Side-chain variants of a minibinder against TcmI

The target is the tetracenomycin polyketide synthesis protein TcmI from actinomycetes.

Target sequence: MSLYTSLIVAKLNTDRLDDISKLFAEFDRSYMPERMGTVRRQLFTFHDLYFHLQDFETEAGTERIESAKNDPAFVQISKDLRPFFKPYDPNWQSPKDAIANRFYHWERPHG

Starting binder sequence: SDEAFEAEVRRKIAEFVAFQDAKLDYFRKNGITDEEALAAVQEGFAYVRDNFDLDEVEERAPQLFFTIVGLLASFIVRLQAILNQ

In silico complex, binder last:
Amino acid sequence: MSLYTSLIVAKLNTDRLDDISKLFAEFDRSYMPERMGTVRRQLFTFHDLYFHLQDFETEAGTERIESAKNDPAFVQISKDLRPFFKPYDPNWQSPKDAIANRFYHWERPHG
Amino acid sequence: SDEAFEAEVRRKIAEFVAFQDAKLDYFRKNGITDEEALAAVQEGFAYVRDNFDLDEVEERAPQLFFTIVGLLASFIVRLQAILNQ
Repeated sequence: MSLYTSLIVAKLNTDRLDDISKLFAEFDRSYMPERMGTVRRQLFTFHDLYFHLQDFETEAGTERIESAKNDPAFVQISKDLRPFFKPYDPNWQSPKDAIANRFYHWERPHG
Repeated sequence: SDEAFEAEVRRKIAEFVAFQDAKLDYFRKNGITDEEALAAVQEGFAYVRDNFDLDEVEERAPQLFFTIVGLLASFIVRLQAILNQ
């Protein structure tokens, strides 16, 4: 199976990583990974940065991606996640002892 | 000076690129497991922690800060691509 990988980087505005993990666990139990073509999700933190790594089973077409972003489940998790991340802020203060930590890992069951 | 600081950061960036290239070359030849990919990602983060003062880089040379973050992002994606082969 040919996969492709995407990565989103953002600044964290929380130390409650398990809250983020719970949101994705619920999302990943739903129909949404199959709809979007997601096969694997990994979340990392480092130095106030959040790295959201996704592997997709195919490079989704523009139409499929845009349609999936309109799904109420996608809209809801985007809304629920928003408080955990900073908008771009040049006065950003990061933790001095940030250590890379994979705090979430999900793979689609093979069967 | 900021000019001297930026030159030193650029030198360290070149070393980071060399570190990444060596890791990627190794895994392209040998393949990679999920555990090895996670370990390599953690090594990349540790490299940045140990070789850059990111708070100082962000304040004094923000364009270089984004370069370092982009290199971390690229490294992660490239390791994952090898895993997914």

All structures, and all gains, losses and ties in binding, are computed rather than measured.

The first variant carries I76S in helix 4 of the starting design, which serves as the baseline. The isoleucine rests against target L7, F51 and L53. The variant is predicted to be by far the weaker binder. No reliable bound structure emerges, probably because serine is too small and polar to cover this hydrophobic patch.

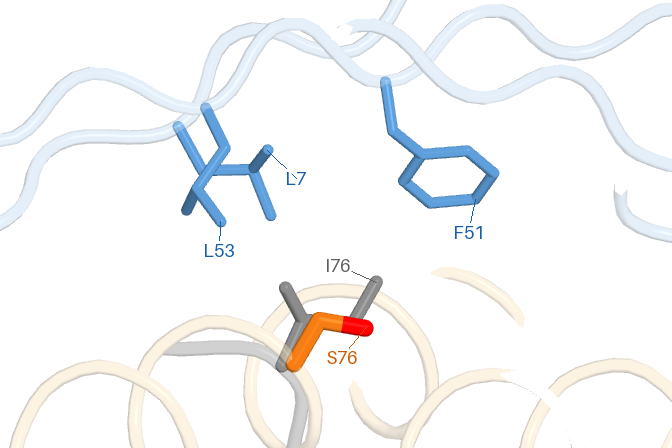
I76S laid onto the baseline pose near target L7, F51 and L53, with the old side chain gray, the new one orange and target residues blue. Only one of the repeated predictions is pictured each time, with dashes for its possible hydrogen bonds; the text counts only contacts that most of the models share.

E58K reverses the charge of a helix 3 residue that forms a salt bridge with target K11 and lies against W92. The predicted effect on binding is negative. The binder's placement becomes uncertain, and a likely cause is that attraction to K11 turns into repulsion.

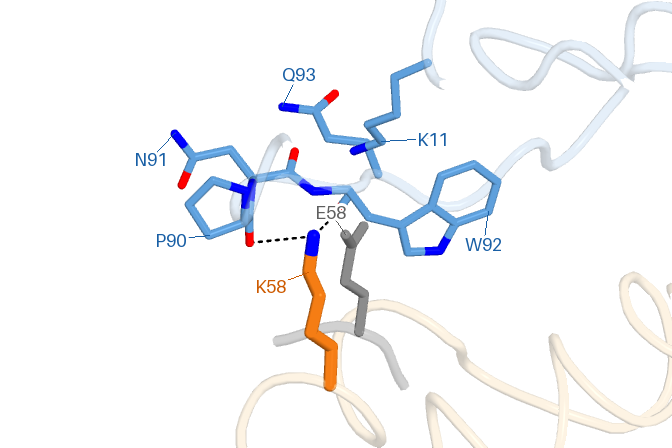
E58K with target K11, W92 and nearby residues.

R49F replaces a helix 2 arginine that leans on target F46. The computed result is a loss relative to the baseline. The complex cannot be modelled with confidence, but a rigid ring may fit poorly where a flexible chain can touch F46 and keep its charged tip in water.

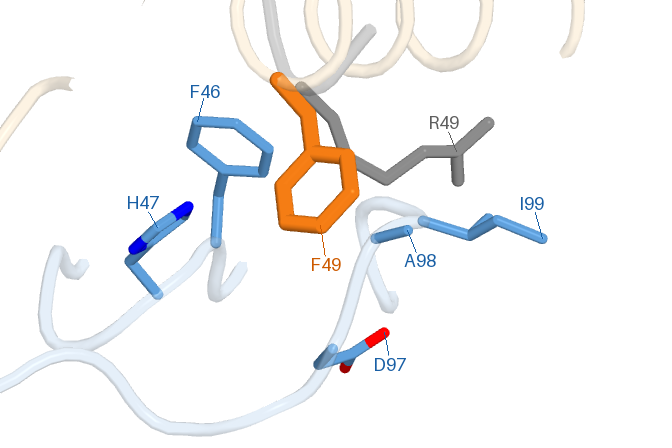
R49F with target F46, H47 and D97 to I99.

N84V alters the end of helix 4, where asparagine touches target L3 and hydrogen-bonds to T5, R40 and D55. The mutation is expected to make a poorer binder. Valine keeps the L3 contact but cannot form those bonds, which probably explains the decline. Elsewhere, binder D34 gains a salt bridge to target R40, while binder D55 loses its hydrogen bond to target H47.

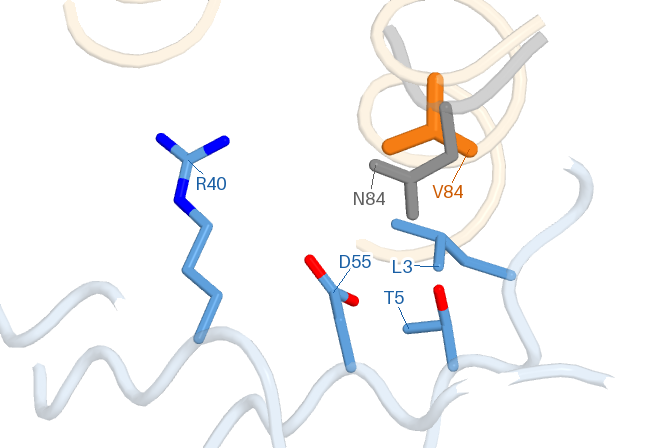
N84V with target L3, T5, R40 and D55.

V69M lengthens a helix 4 side chain that sits against target L49. This variant is predicted to bind more weakly than the baseline. Its binding mode is unresolved, though the site may have too little room for methionine.

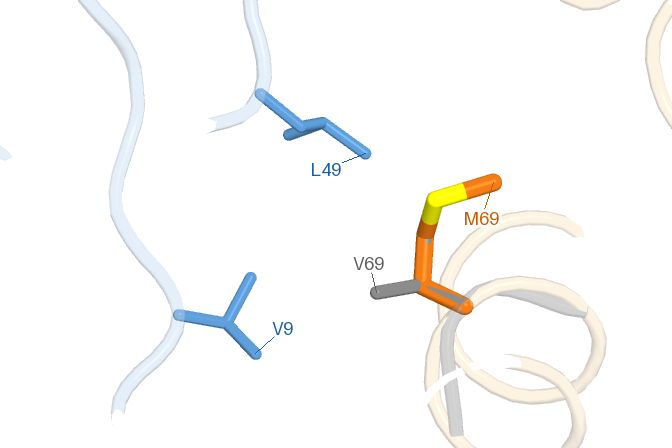
V69M laid onto the baseline pose near target V9 and L49.

F45Y adds a hydroxyl to a helix 2 ring nestled among target F44, F46, F51 and A100. The computed outlook for binding is strongly negative. No dependable complex is found, suggesting that this nonpolar pocket offers the hydroxyl neither space nor a hydrogen-bond partner.

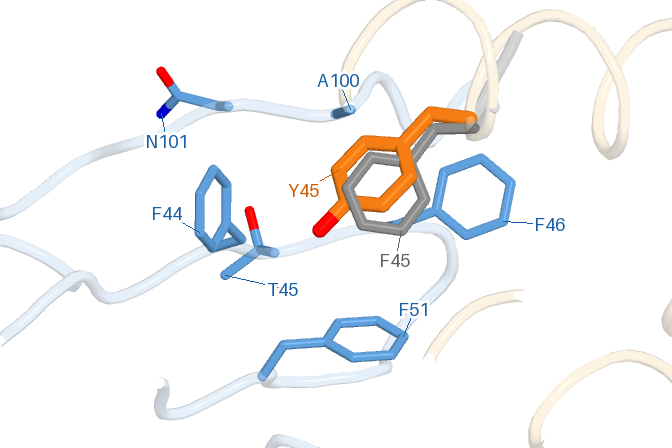
F45Y laid onto the baseline pose among target F44, F46, F51 and A100.

F45D exchanges the same ring, in the same pocket, for a short acidic side chain. The prediction is a large loss of binding, again without a trustworthy structure. Aspartate would remove the aromatic packing and bury a charge, so both substitutions point to a need for a snug, nonpolar group.

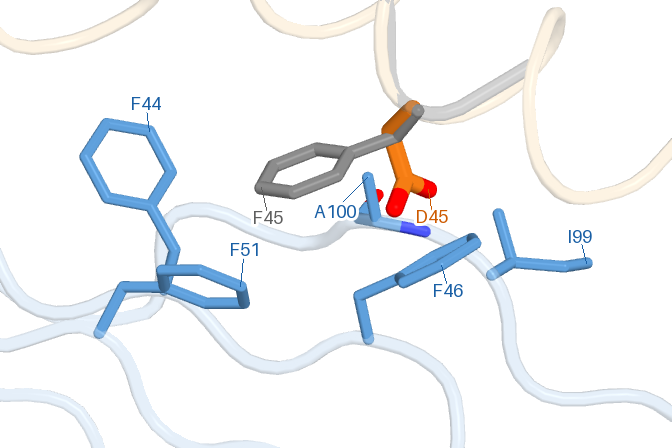
F45D laid onto the baseline pose among target F44, F46, F51 and A100.

V77L enlarges a helix 4 residue in contact with target T5 and L7. It yields a binder of about equal predicted strength, and valine stays. Leucine keeps L7 but gives up T5, which suggests that either aliphatic side chain covers L7 adequately.

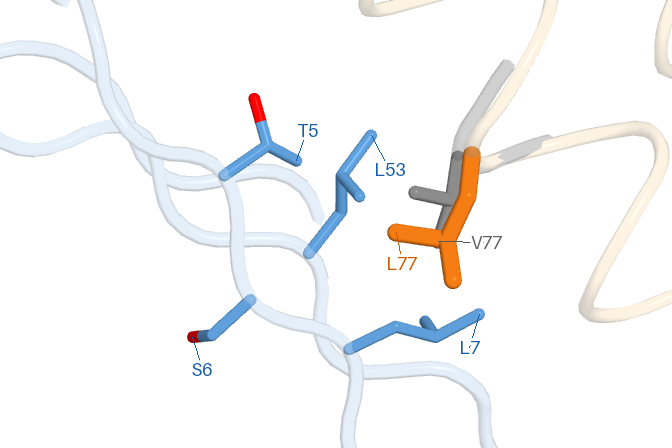
V77L with target T5, S6, L7 and L53.

V48M changes a helix 2 valine that meets target F46. The variant is modelled as the weaker binder. Methionine still meets F46, and binder R49 gains a hydrogen bond to the backbone of target A98. However, binder L72 parts from F46, and binder D55 loses its bond to target H47. The longer chain may crowd its neighbours out of place.

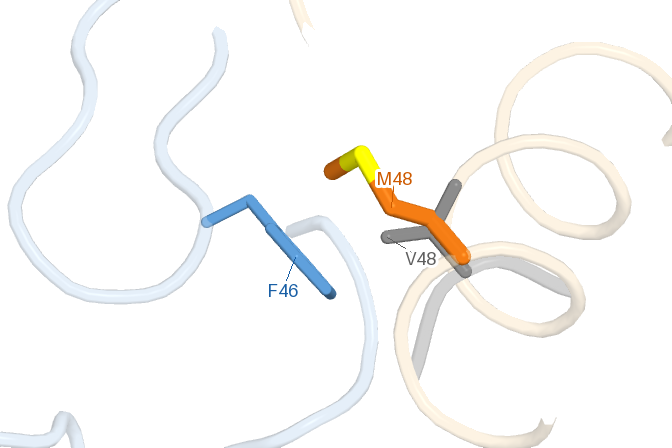
V48M with target F46.

Q42L replaces a glutamine in the binder's helix 2 that only grazes target A100. The predicted effect on binding is positive, and Q42L enters the baseline. Leucine settles against A100, whose methyl group plausibly suits a hydrocarbon neighbour better than an amide.

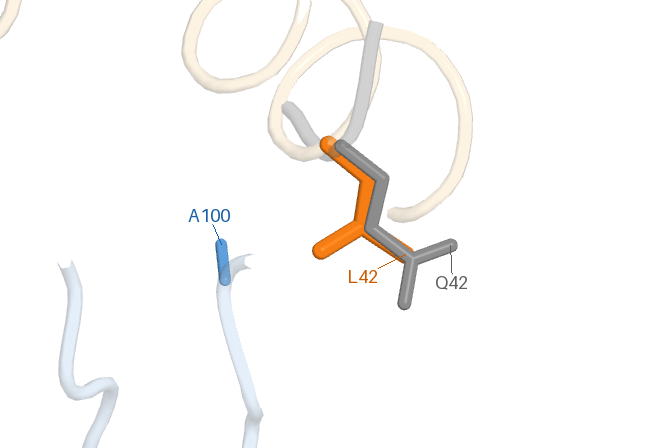
Binder Q42L with target A100.

N84H revisits the helix 4 asparagine that touches target L3 and bonds to T5, R40 and D55. Computed binding is roughly on a par with the baseline, so asparagine remains. Histidine lies against target L3 and D55 and hydrogen-bonds to the latter. Binder Q80 trades target D55 for a bond to R40, binder D34 gains a salt bridge to R40, and binder V77 leaves target T5. Unlike valine, histidine seems able to sustain a rearranged polar network.

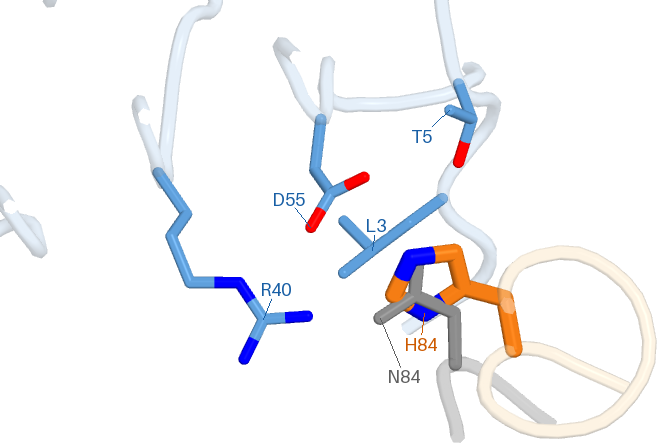
N84H with target L3, T5, R40 and D55.

A81R puts a long, positively charged side chain on helix 4, where alanine just brushes target T5. The mutation is predicted to make a better binder and is carried forward with Q42L. The binder shifts on the target, yet arginine makes the same marginal contact, so the contacts do not explain the gain.

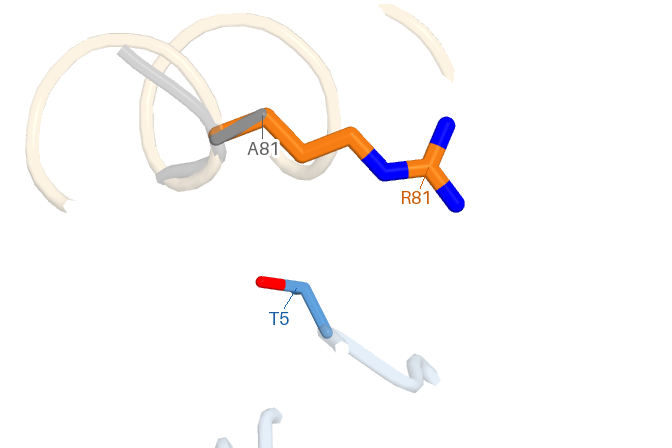
A81R with target T5.

R81E swaps that arginine, at the fringe of target T5, for glutamate. The variant is expected to be the weaker binder, and arginine is retained. Glutamate also scarcely reaches T5. A longer-range preference for positive charge would fit both results here, but no specific partner is evident.

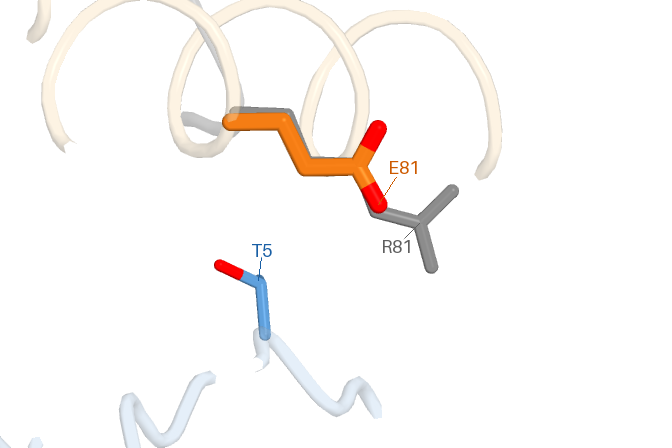
R81E with target T5.

L83Y replaces a helix 4 leucine in glancing contact with target R40. The computed outlook for binding is negative. Tyrosine lies against R40, binder Q80 gains a hydrogen bond to target Q42, and binder D34 is no longer near the like charge of target E107. These changes look favorable and leave the loss unexplained.

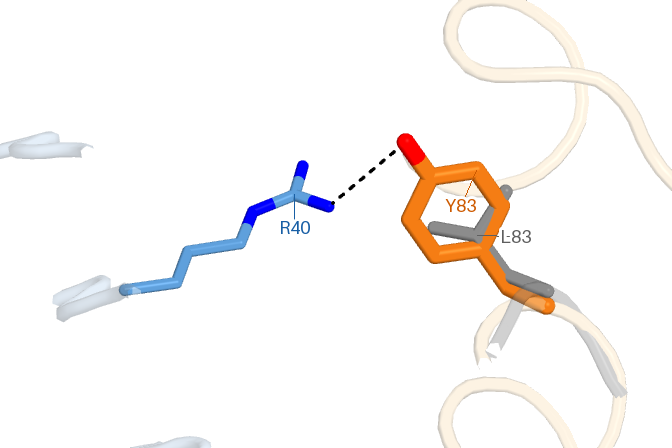
L83Y with target R40.

A37F introduces a ring on helix 2, where alanine has no consistent contact with the target. The predicted result is a gain in binding, and A37F joins the baseline. Phenylalanine packs against target F44 as the binder shifts. Binder D34 gains a salt bridge to target R102, and binder Q80 hydrogen-bonds to target Q42 in place of D55. Wider coverage of the aromatic surface is a likely reason, though the shift may contribute.

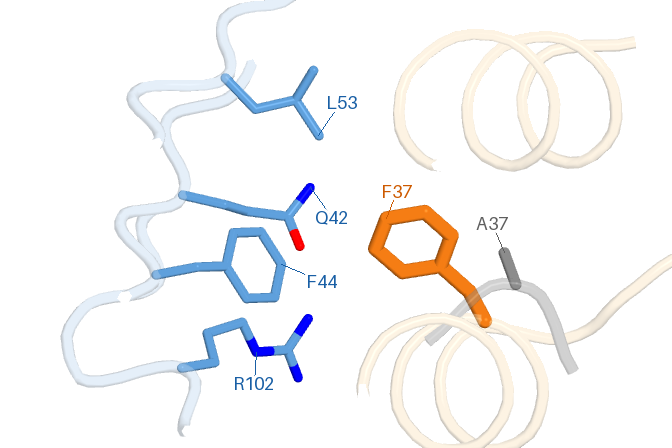
A37F with target Q42, F44, L53 and R102.

V69N places an amide at the helix 4 position where valine contacts target L49. The mutation is predicted to make a far poorer binder, and the baseline stands. Asparagine hardly meets L49, binder F37 loses target F44, and binder L72 loses target F51, although binder Q80 regains its bond to target D55. Together with V69M, this suggests that the site needs a side chain both compact and nonpolar.

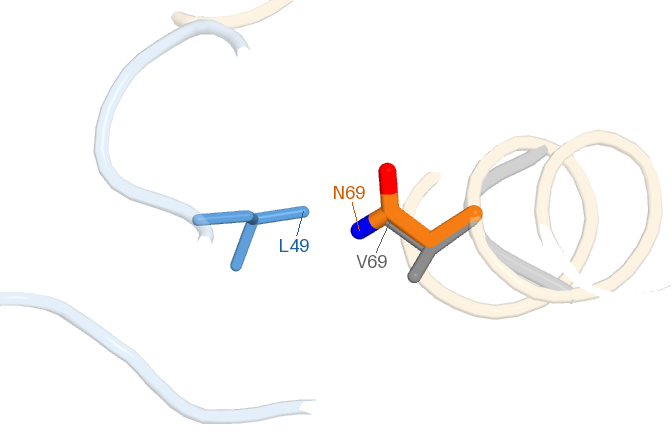
V69N near target L49, with the baseline binder laid onto the variant's pose.

The best design overall carries A37F, Q42L and A81R. It is predicted to bind far better than the starting design, and its interface is modelled with confidence.

Final binder sequence: SDEAFEAEVRRKIAEFVAFQDAKLDYFRKNGITDEEFLAAVLEGFAYVRDNFDLDEVEERAPQLFFTIVGLLASFIVRLQRILNQ

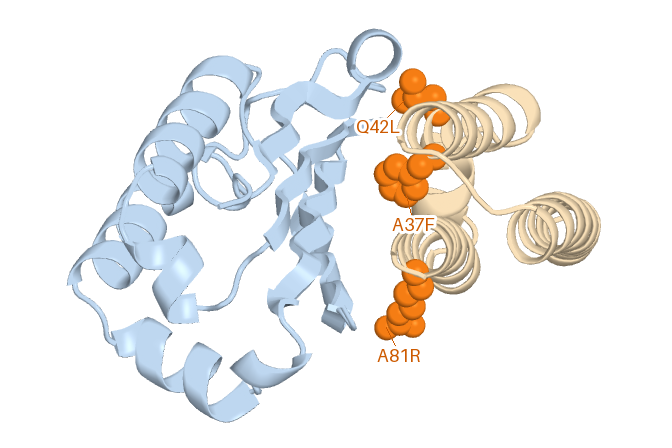
The final complex, with the target pale blue, the binder pale orange and the side chains changed by A37F, Q42L and A81R as orange spheres.

The predictions favor a binder that covers target F44, F46, L49, F51 and L53 with closely fitted nonpolar side chains. Of the binder positions tested, F45, V69 and I76 matter most, and polar replacements there cause the largest computed losses. Valine is preferred to methionine at 48 and 69, whereas 77 accepts valine or leucine. Added hydrophobicity helps at the rim, with phenylalanine at 37 against target F44 and leucine at 42, although the latter is not among the final model's firm contacts.

Around this core, the predictions favor glutamate at binder 58 opposite target K11, and a hydrogen-bonding residue, asparagine or histidine, at 84 near target D55. Arginine is preferred at 49 and 81, for less certain reasons. The changes to avoid are polar groups in the core, longer chains at 48 and 69, charge reversal at 58 or 81, a nonpolar residue at 84, and the aromatic replacements tried at 49 and 83.